# Mutating a minibinder against a phage protein

Our target was a phage protein.

Target sequence: MEIHLDTLDFNELTLKDNNGNTQTFNIHDELKLSEYTIQDEMYQQSSKFAWWASLKERVSNYAEAEQRKLEKIGAQLNLQIRAQYEQQGKKPTKDQVESAVFLSDEYQQQAKVVEAWNYREKQLHYIVKAFETRTTMLVQISAELRQTNKNGGVTNPFTH

Starting minibinder: DLELSFSSSDDGDEEAEIYDLIFEAHNLLKKKMRNGNGSREIRRKRRIFLSYAQAFMNGDSDKEDAKEDLKELIKELQ

Computed backbone of the complex, before any changes:
């Protein structure tokens, strides 16, 4: 199975599953706080939050798996490098071996994979936390609209 | 099996910074409201916070303005 990366635009998230199904999310649309759609936003809040929190958990699991793979690669390289020194009749220092592992192409390639997954997890952390904060914001916007309607007008409390 | 694509540009890092400011301001306001002080001034600052957060989260704000405004609000809340 081939995995395809599809990056379209700033502030977009693209997901592709094993079935080839692609979903693209605009993060601002997901977190929208519009007075004109407030009822829809409030109705969707808990299910959107749960979905994004679940995605973050899945990504955390992928990041952990890639980190464990990096640790395995490091251990394998450590043994190979020590064997190479032994064949030369040399006894390496710990620092020499650790530096050689770190600079190895195989180690660096996997380290970049780990870094990419950690970045994805960090971004999802911000999205999930924004949904937590959004719960309070939706309640306050709704309360302000009720107060405005009670005073005989429809005014978004956040009008420019 | 799961493919994810996020922006990896400097703009993504700047948005993360602004979210951190939003979370900090929100937490400061929660503490002041929870201390039994729903004063007019604290409620006014919460409305200002909601305005800043709404503009940014809707994609309607200049990122540098959002950053500066939130930092000033946080300073006033400390």

Nothing here was measured at the bench: every structure and every effect on binding was a computed prediction.

## Trial 1: F6I

We began in the binder's first helix with F6I, which left predicted binding about the same. Phe6 had rested against the target's Leu13, Tyr119, Arg120, Gln123, Leu124 and Ile127. The smaller isoleucine kept only Tyr119, Arg120 and Gln123, suggesting that the ring's extra reach mattered little. The starting sequence remained the working design.

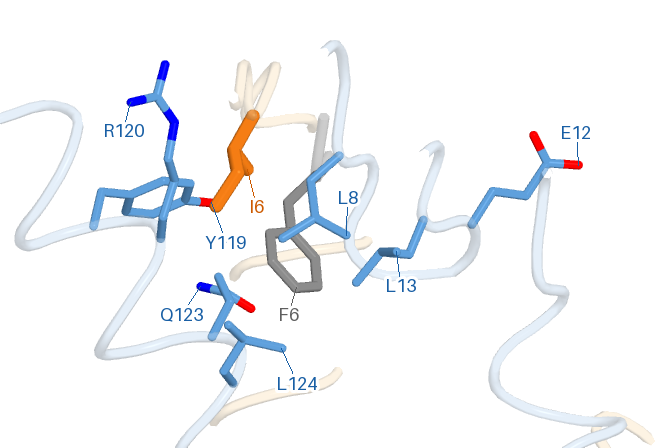
F6I near the target's Tyr119, Arg120 and Gln123, with the old side chain gray, the new one orange and target residues blue. The close-ups each come from a single predicted structure, whose polar contacts are dashed; only those that persist from model to model count as bonds in the text.

## Trial 2: L2E

L2E also had a neutral predicted effect. Leu2 had leaned on the target's Tyr62, whereas the charged glutamate only grazed that ring and the target's own Glu2. Contacts were gained and lost elsewhere, with little net consequence, and leucine stayed.

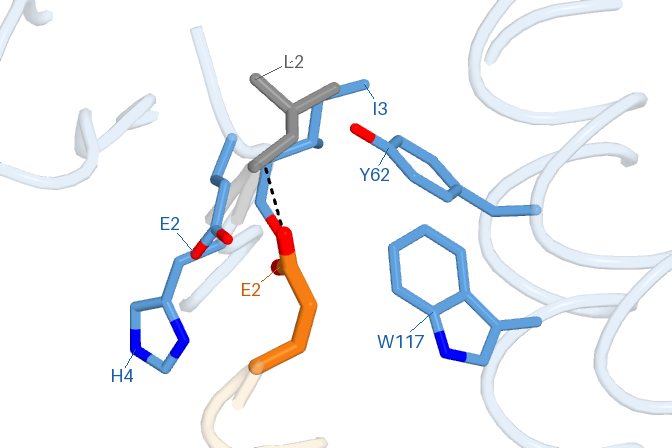
L2E near the target's Glu2 and Tyr62, with the old binder overlaid on the new pose.

## Trial 3: S5I

S5I was expected neither to help nor to hurt, and was dropped. Binder Ser5 had formed a backbone-to-backbone hydrogen bond with the target's Thr14. Isoleucine preserved that bond, which needs no particular side chain, and its added packing against Thr14 brought no evident benefit.

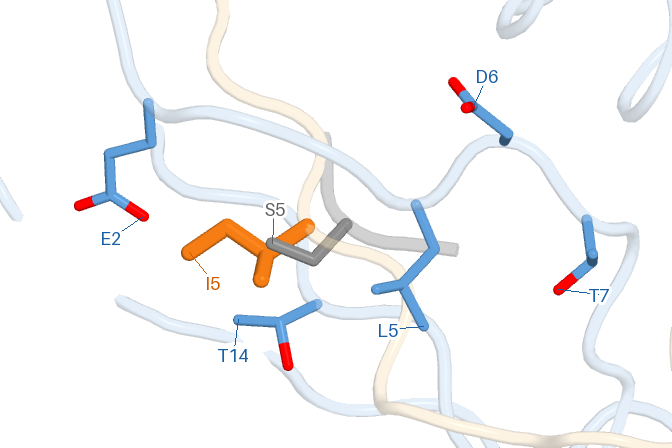
S5I beside the target's Thr14.

## Trial 4: Y19F

Y19F was a far better predicted binder. In the first helix, Tyr19 had contacted the target's Tyr126 and Ala130. Phenylalanine kept those partners and also reached the target's Phe10 and Leu31. Elsewhere, binder Glu15 gained a hydrogen bond to the target's His28, and binder Phe56 settled against it.

Why should removing a hydroxyl matter so much? Burying a polar group without a partner is costly, so a plain ring probably sat more comfortably in this hydrophobic patch. Y19F entered the working design.

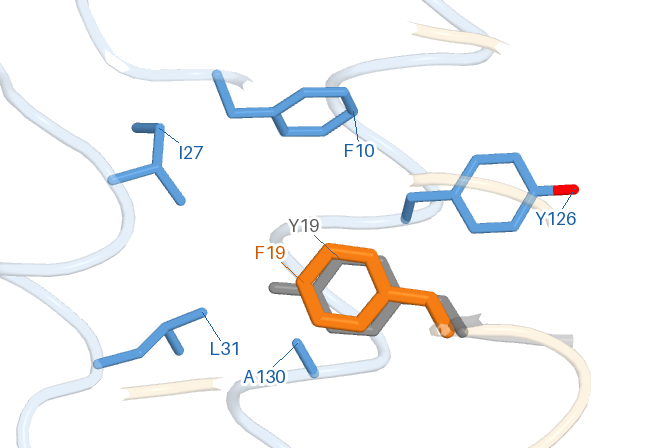
Y19F among the target's Phe10, Leu31, Tyr126 and Ala130.

## Trial 5: M57F

Moving to the second helix, M57F was predicted to improve binding. Met57 had touched the target's Leu31, Ala130, Thr133 and Met137, while its backbone hydrogen-bonded to the target's His28. Phenylalanine retained all of this and added the target's Arg134. A broad, rigid ring plausibly filled the space more fully than a flexible methionine. We carried M57F forward.

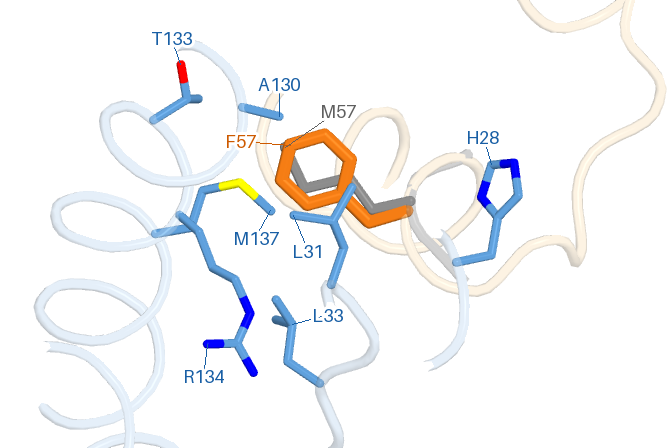
M57F among the target's His28, Leu31, Ala130, Thr133, Arg134 and Met137.

## Trial 6: L50V

L50V made no appreciable difference to predicted binding. Leu50, in the second helix, had lain against the target's Met137 and Gln140; valine met these and Ile141 too. Either aliphatic side chain seemed adequate, and the working design kept leucine.

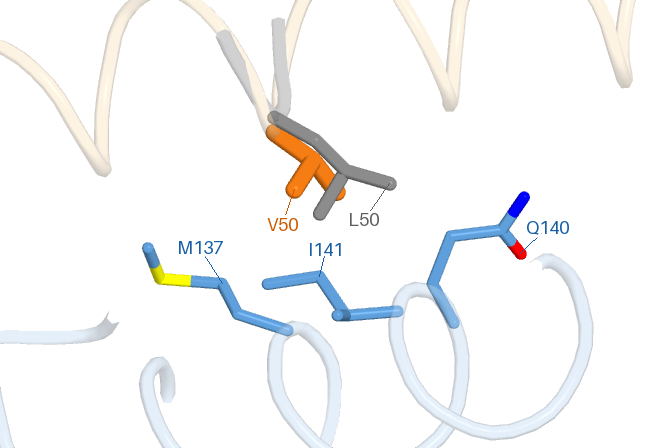
L50V beside the target's Met137, Gln140 and Ile141.

## Trial 7: F6Y+A16L

The pair F6Y+A16L was predicted to bind about as well as the working design. Binder residue 6 traded the target's Tyr119 and Gln123 for Ala116. Further along the first helix, Leu16 kept alanine's contact with the target's Tyr126 and extended to Lys122. We could not separate the effects of these mutations, and neither was retained.

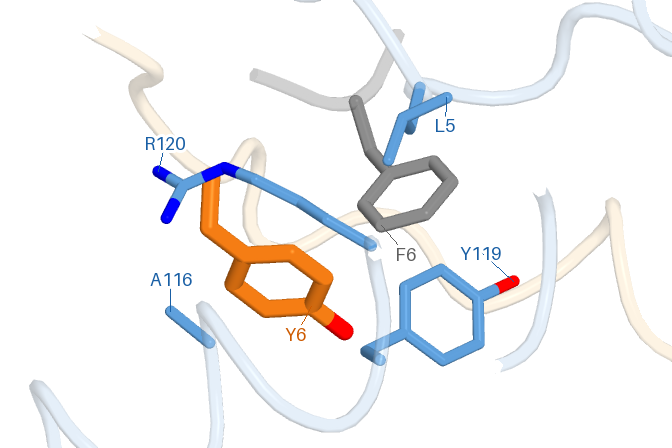
F6Y near the target's Ala116, Tyr119 and Arg120, with the old binder overlaid on the new pose.

## Trial 8: L4I

For L4I, the predicted effect was negligible. Binder Leu4 by now only brushed the target's Arg120. Isoleucine nestled against the target's Leu15 and Arg120, with a backbone hydrogen bond to the latter. Again, extra contact near the binder's amino terminus brought no clear gain, so leucine stayed.

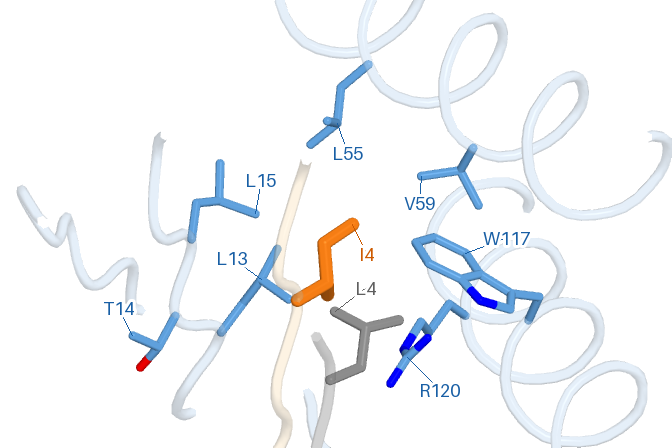
L4I near the target's Leu15 and Arg120.

## Trial 9: F6Y+G12A

F6Y+G12A was expected to be a stronger binder. The pose shifted, and Tyr6 had no lasting target contact, where Phe6 had touched the target's Tyr119 and Gln123. Binder Gly12 had only skimmed the target's Phe10, but alanine sat against it. Binder Glu15 gained a hydrogen bond to the target's Asn11, while binder Asp11 came close to the target's Asp9, a potentially repulsive pairing.

Alanine supplies a methyl group and favors a helix more than glycine does, which offered a tempting explanation. But neither mutation was tested alone, so the credit belonged to the pair. Both joined the working design.

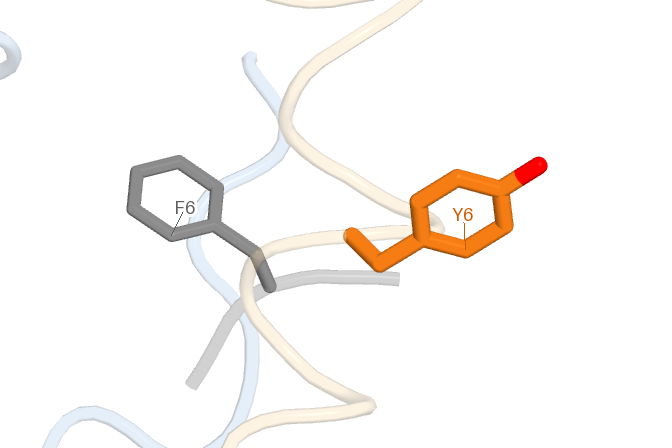
F6Y with the old binder overlaid on the new pose and no target residue near enough to draw.

## Trial 10: G59E

G59E was predicted to impair binding. Gly59, in the loop after the second helix, had made only glancing contact with the target's His28. Glutamate pressed against that histidine, but binder Glu15 lost its bond to the target's Asn11, and binder Phe57 lost the target's Thr133. Perhaps the loop needed glycine's flexibility or small size. We kept glycine.

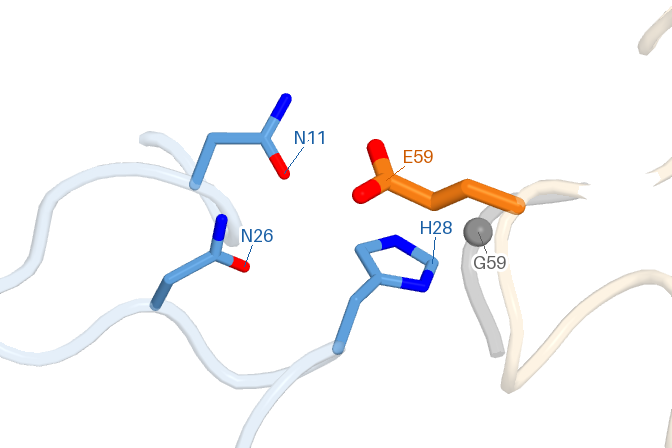
G59E near the target's Asn11, Asn26 and His28.

## Trial 11: Q54M

With Q54M, predicted binding held level. Gln54, in the second helix, had touched the target's Leu33 and hydrogen-bonded to its backbone. Methionine gave up the bond, kept the packing and reached the target's Phe158. Elsewhere, binder Arg47 gained a salt bridge with the target's Glu144, while binder Phe57 lost the target's Thr133. Gains and losses may have balanced, and glutamine remained.

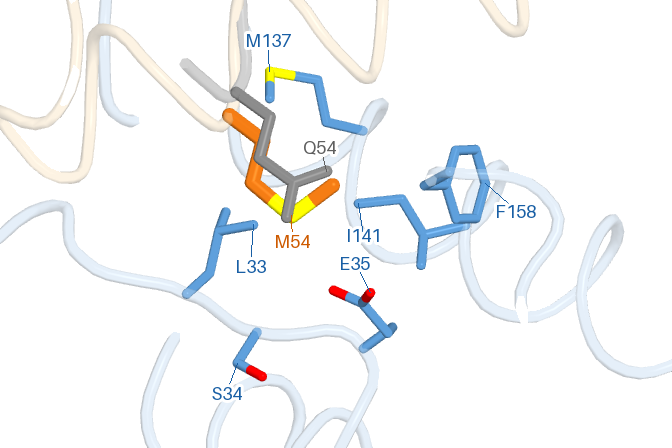
Q54M near the target's Leu33 and Phe158.

## Trial 12: L4K

L4K was neither a better nor a poorer predicted binder. In this pose, binder residue 4 had no persistent target contact as leucine or as lysine, which probably explained why a new charge was tolerated. The working design was unchanged.

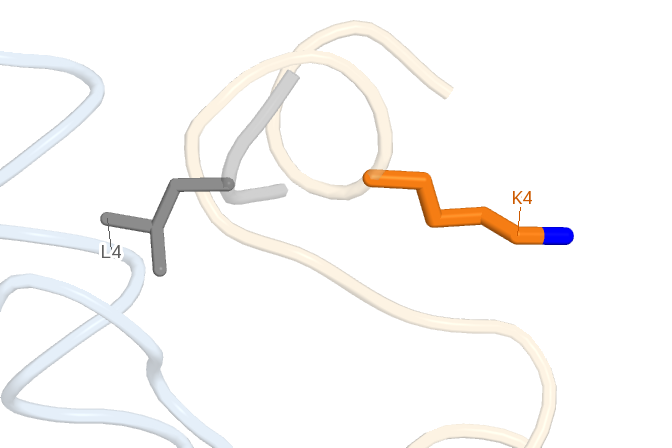
L4K with the old binder overlaid on the new pose and no target residue within drawing range.

## Trial 13: S7F

S7F was expected to hurt binding, and was set aside. Ser7, early in the first helix, had no stable partner on the target, while phenylalanine reached the target's Ala116. That added contact did not explain the decline.

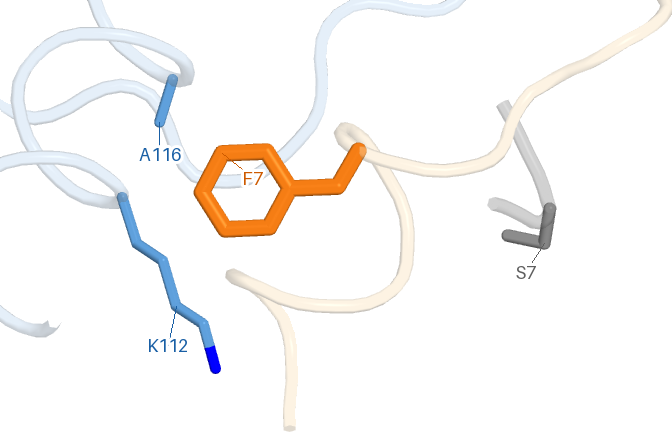
S7F near the target's Lys112 and Ala116, with the old binder overlaid on the new pose.

## Trial 14: S7F+S51L

For S7F+S51L, the predicted effect was roughly neutral. Binder Phe7 again met the target's Ala116, while residue 51, in the second helix, had no consistent target contact as serine or leucine. Binder Ser9 and Asp13 gained hydrogen bonds to the target's Asp9 and Tyr119, respectively, and binder Glu15 lost its bond to the target's Asn11.

Leucine apparently offset the penalty of S7F, perhaps by stabilizing its helix, though its contacts offered no explanation. Neither mutation was kept.

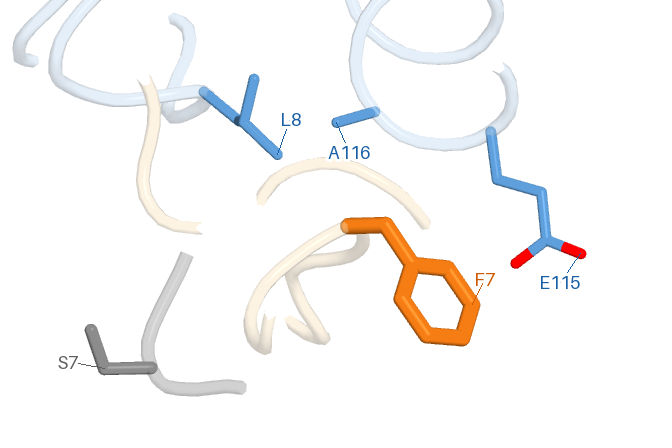
S7F near the target's Leu8, Glu115 and Ala116, with the old binder overlaid on the new pose.

## Trial 15: S7F+G59E

S7F+G59E was a poorer predicted binder, as each mutation had been alone. Binder Phe7 only grazed the target's Tyr119, and binder Glu59 again lay against the target's His28. The hydrogen bonds from binder Ser9 to the target's Asp9 and from binder Glu15 to the target's Asn11 were gained and lost, respectively. That same exchange had occurred in the neutral S7F+S51L, so it could not by itself explain the decline. We discarded the pair.

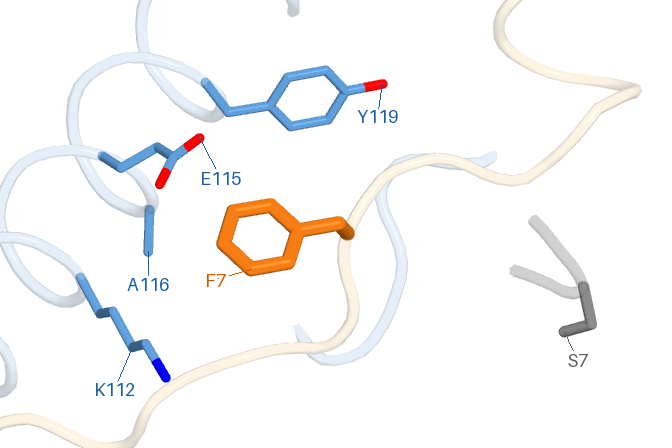
S7F near the target's Ala116 and Tyr119, with the old binder overlaid on the new pose.

## Trial 16: Q54W

The predicted effect of Q54W was negative. Like glutamine, tryptophan touched the target's Leu33 and hydrogen-bonded to its backbone, and it also spread across the target's Ser34, Glu35, Ile141 and Phe158. Binder Glu15 again lost its bond to the target's Asn11. Since flexible methionine had been tolerated here, the bulky, rigid ring may have disturbed how the binder sat. Glutamine stayed.

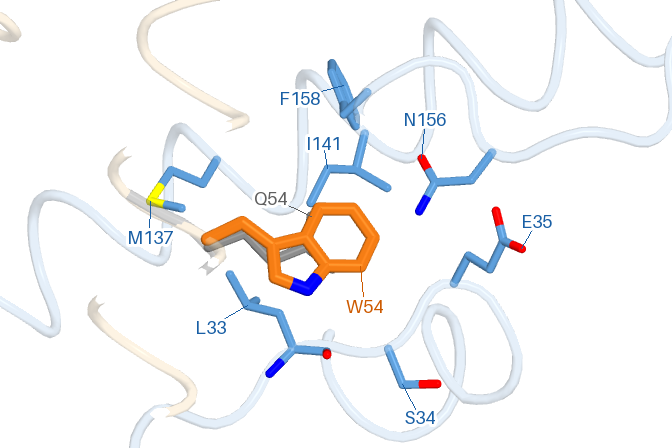
Q54W among the target's Leu33, Ser34, Glu35, Ile141 and Phe158.

## Trial 17: A53P

A53P was expected to be a much weaker binder. Ala53 had sat within the second helix, against the target's Met137. With proline, the complex could not be modelled reliably, so we could assign no new contacts. Proline lacks the backbone amide hydrogen that a helix relies on, and it probably distorted this part of the binding surface. We retained alanine.

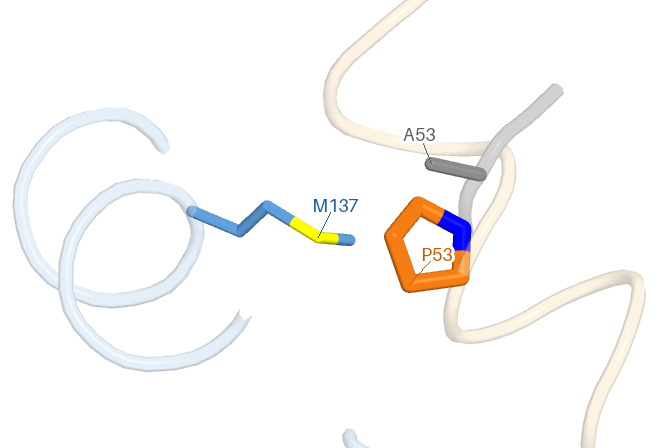
A53P near the target's Met137, with the variant overlaid on the earlier design's pose.

## The final design and what this target favored

The best design carried F6Y+G12A+Y19F+M57F. It was a far better predicted binder than the starting sequence, and its interface was modelled with confidence.

Final sequence: DLELSYSSSDDADEEAEIFDLIFEAHNLLKKKMRNGNGSREIRRKRRIFLSYAQAFFNGDSDKEDAKEDLKELIKELQ

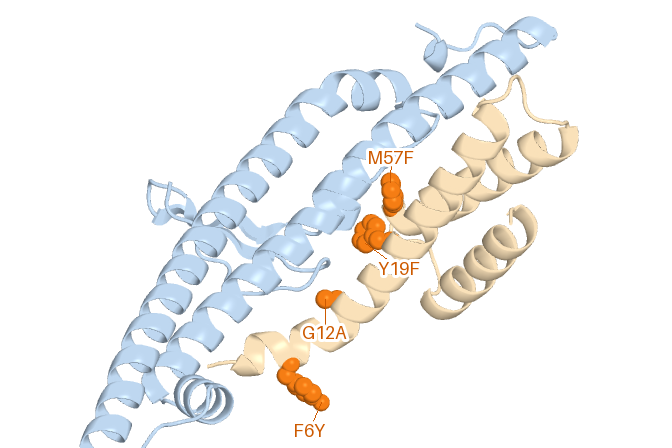
The final complex, with the target pale blue, the binder pale orange and side chains that differ from the start as orange spheres.

So what did this target want? Above all, the predictions favored nonpolar aromatic rings at binder positions 19 and 57. Phe19 met the target's Phe10, Leu31, Tyr126 and Ala130, while Phe57 spanned the target's Leu31, Leu33, Ala130, Thr133, Arg134 and Met137. Around that core, they favored alanine at binder position 53, accepted leucine or valine at 50, and accepted glutamine or methionine at 54. Ala12, against the target's Phe10, was favored in combination with Tyr6.

Other modelled contacts were never tested by mutation. Binder Phe23 lay against the target's Tyr126, Lys129 and Ala130, and binder His26 against the target's Thr133 and Thr136. Hydrogen bonds linked binder Glu15 to the target's Asn11 and His28, binder Asp20 to the target's Tyr126, and binder Asn58 to the backbone of the target's Leu33.

On the binder, the predictions argued against a hydroxyl on the ring at 19, proline at 53, tryptophan at 54, glutamate at 59 and phenylalanine alone at 7. Extra contacts near the amino terminus offered little. What the predictions favored was a well-fitted hydrophobic core, presented on intact helices.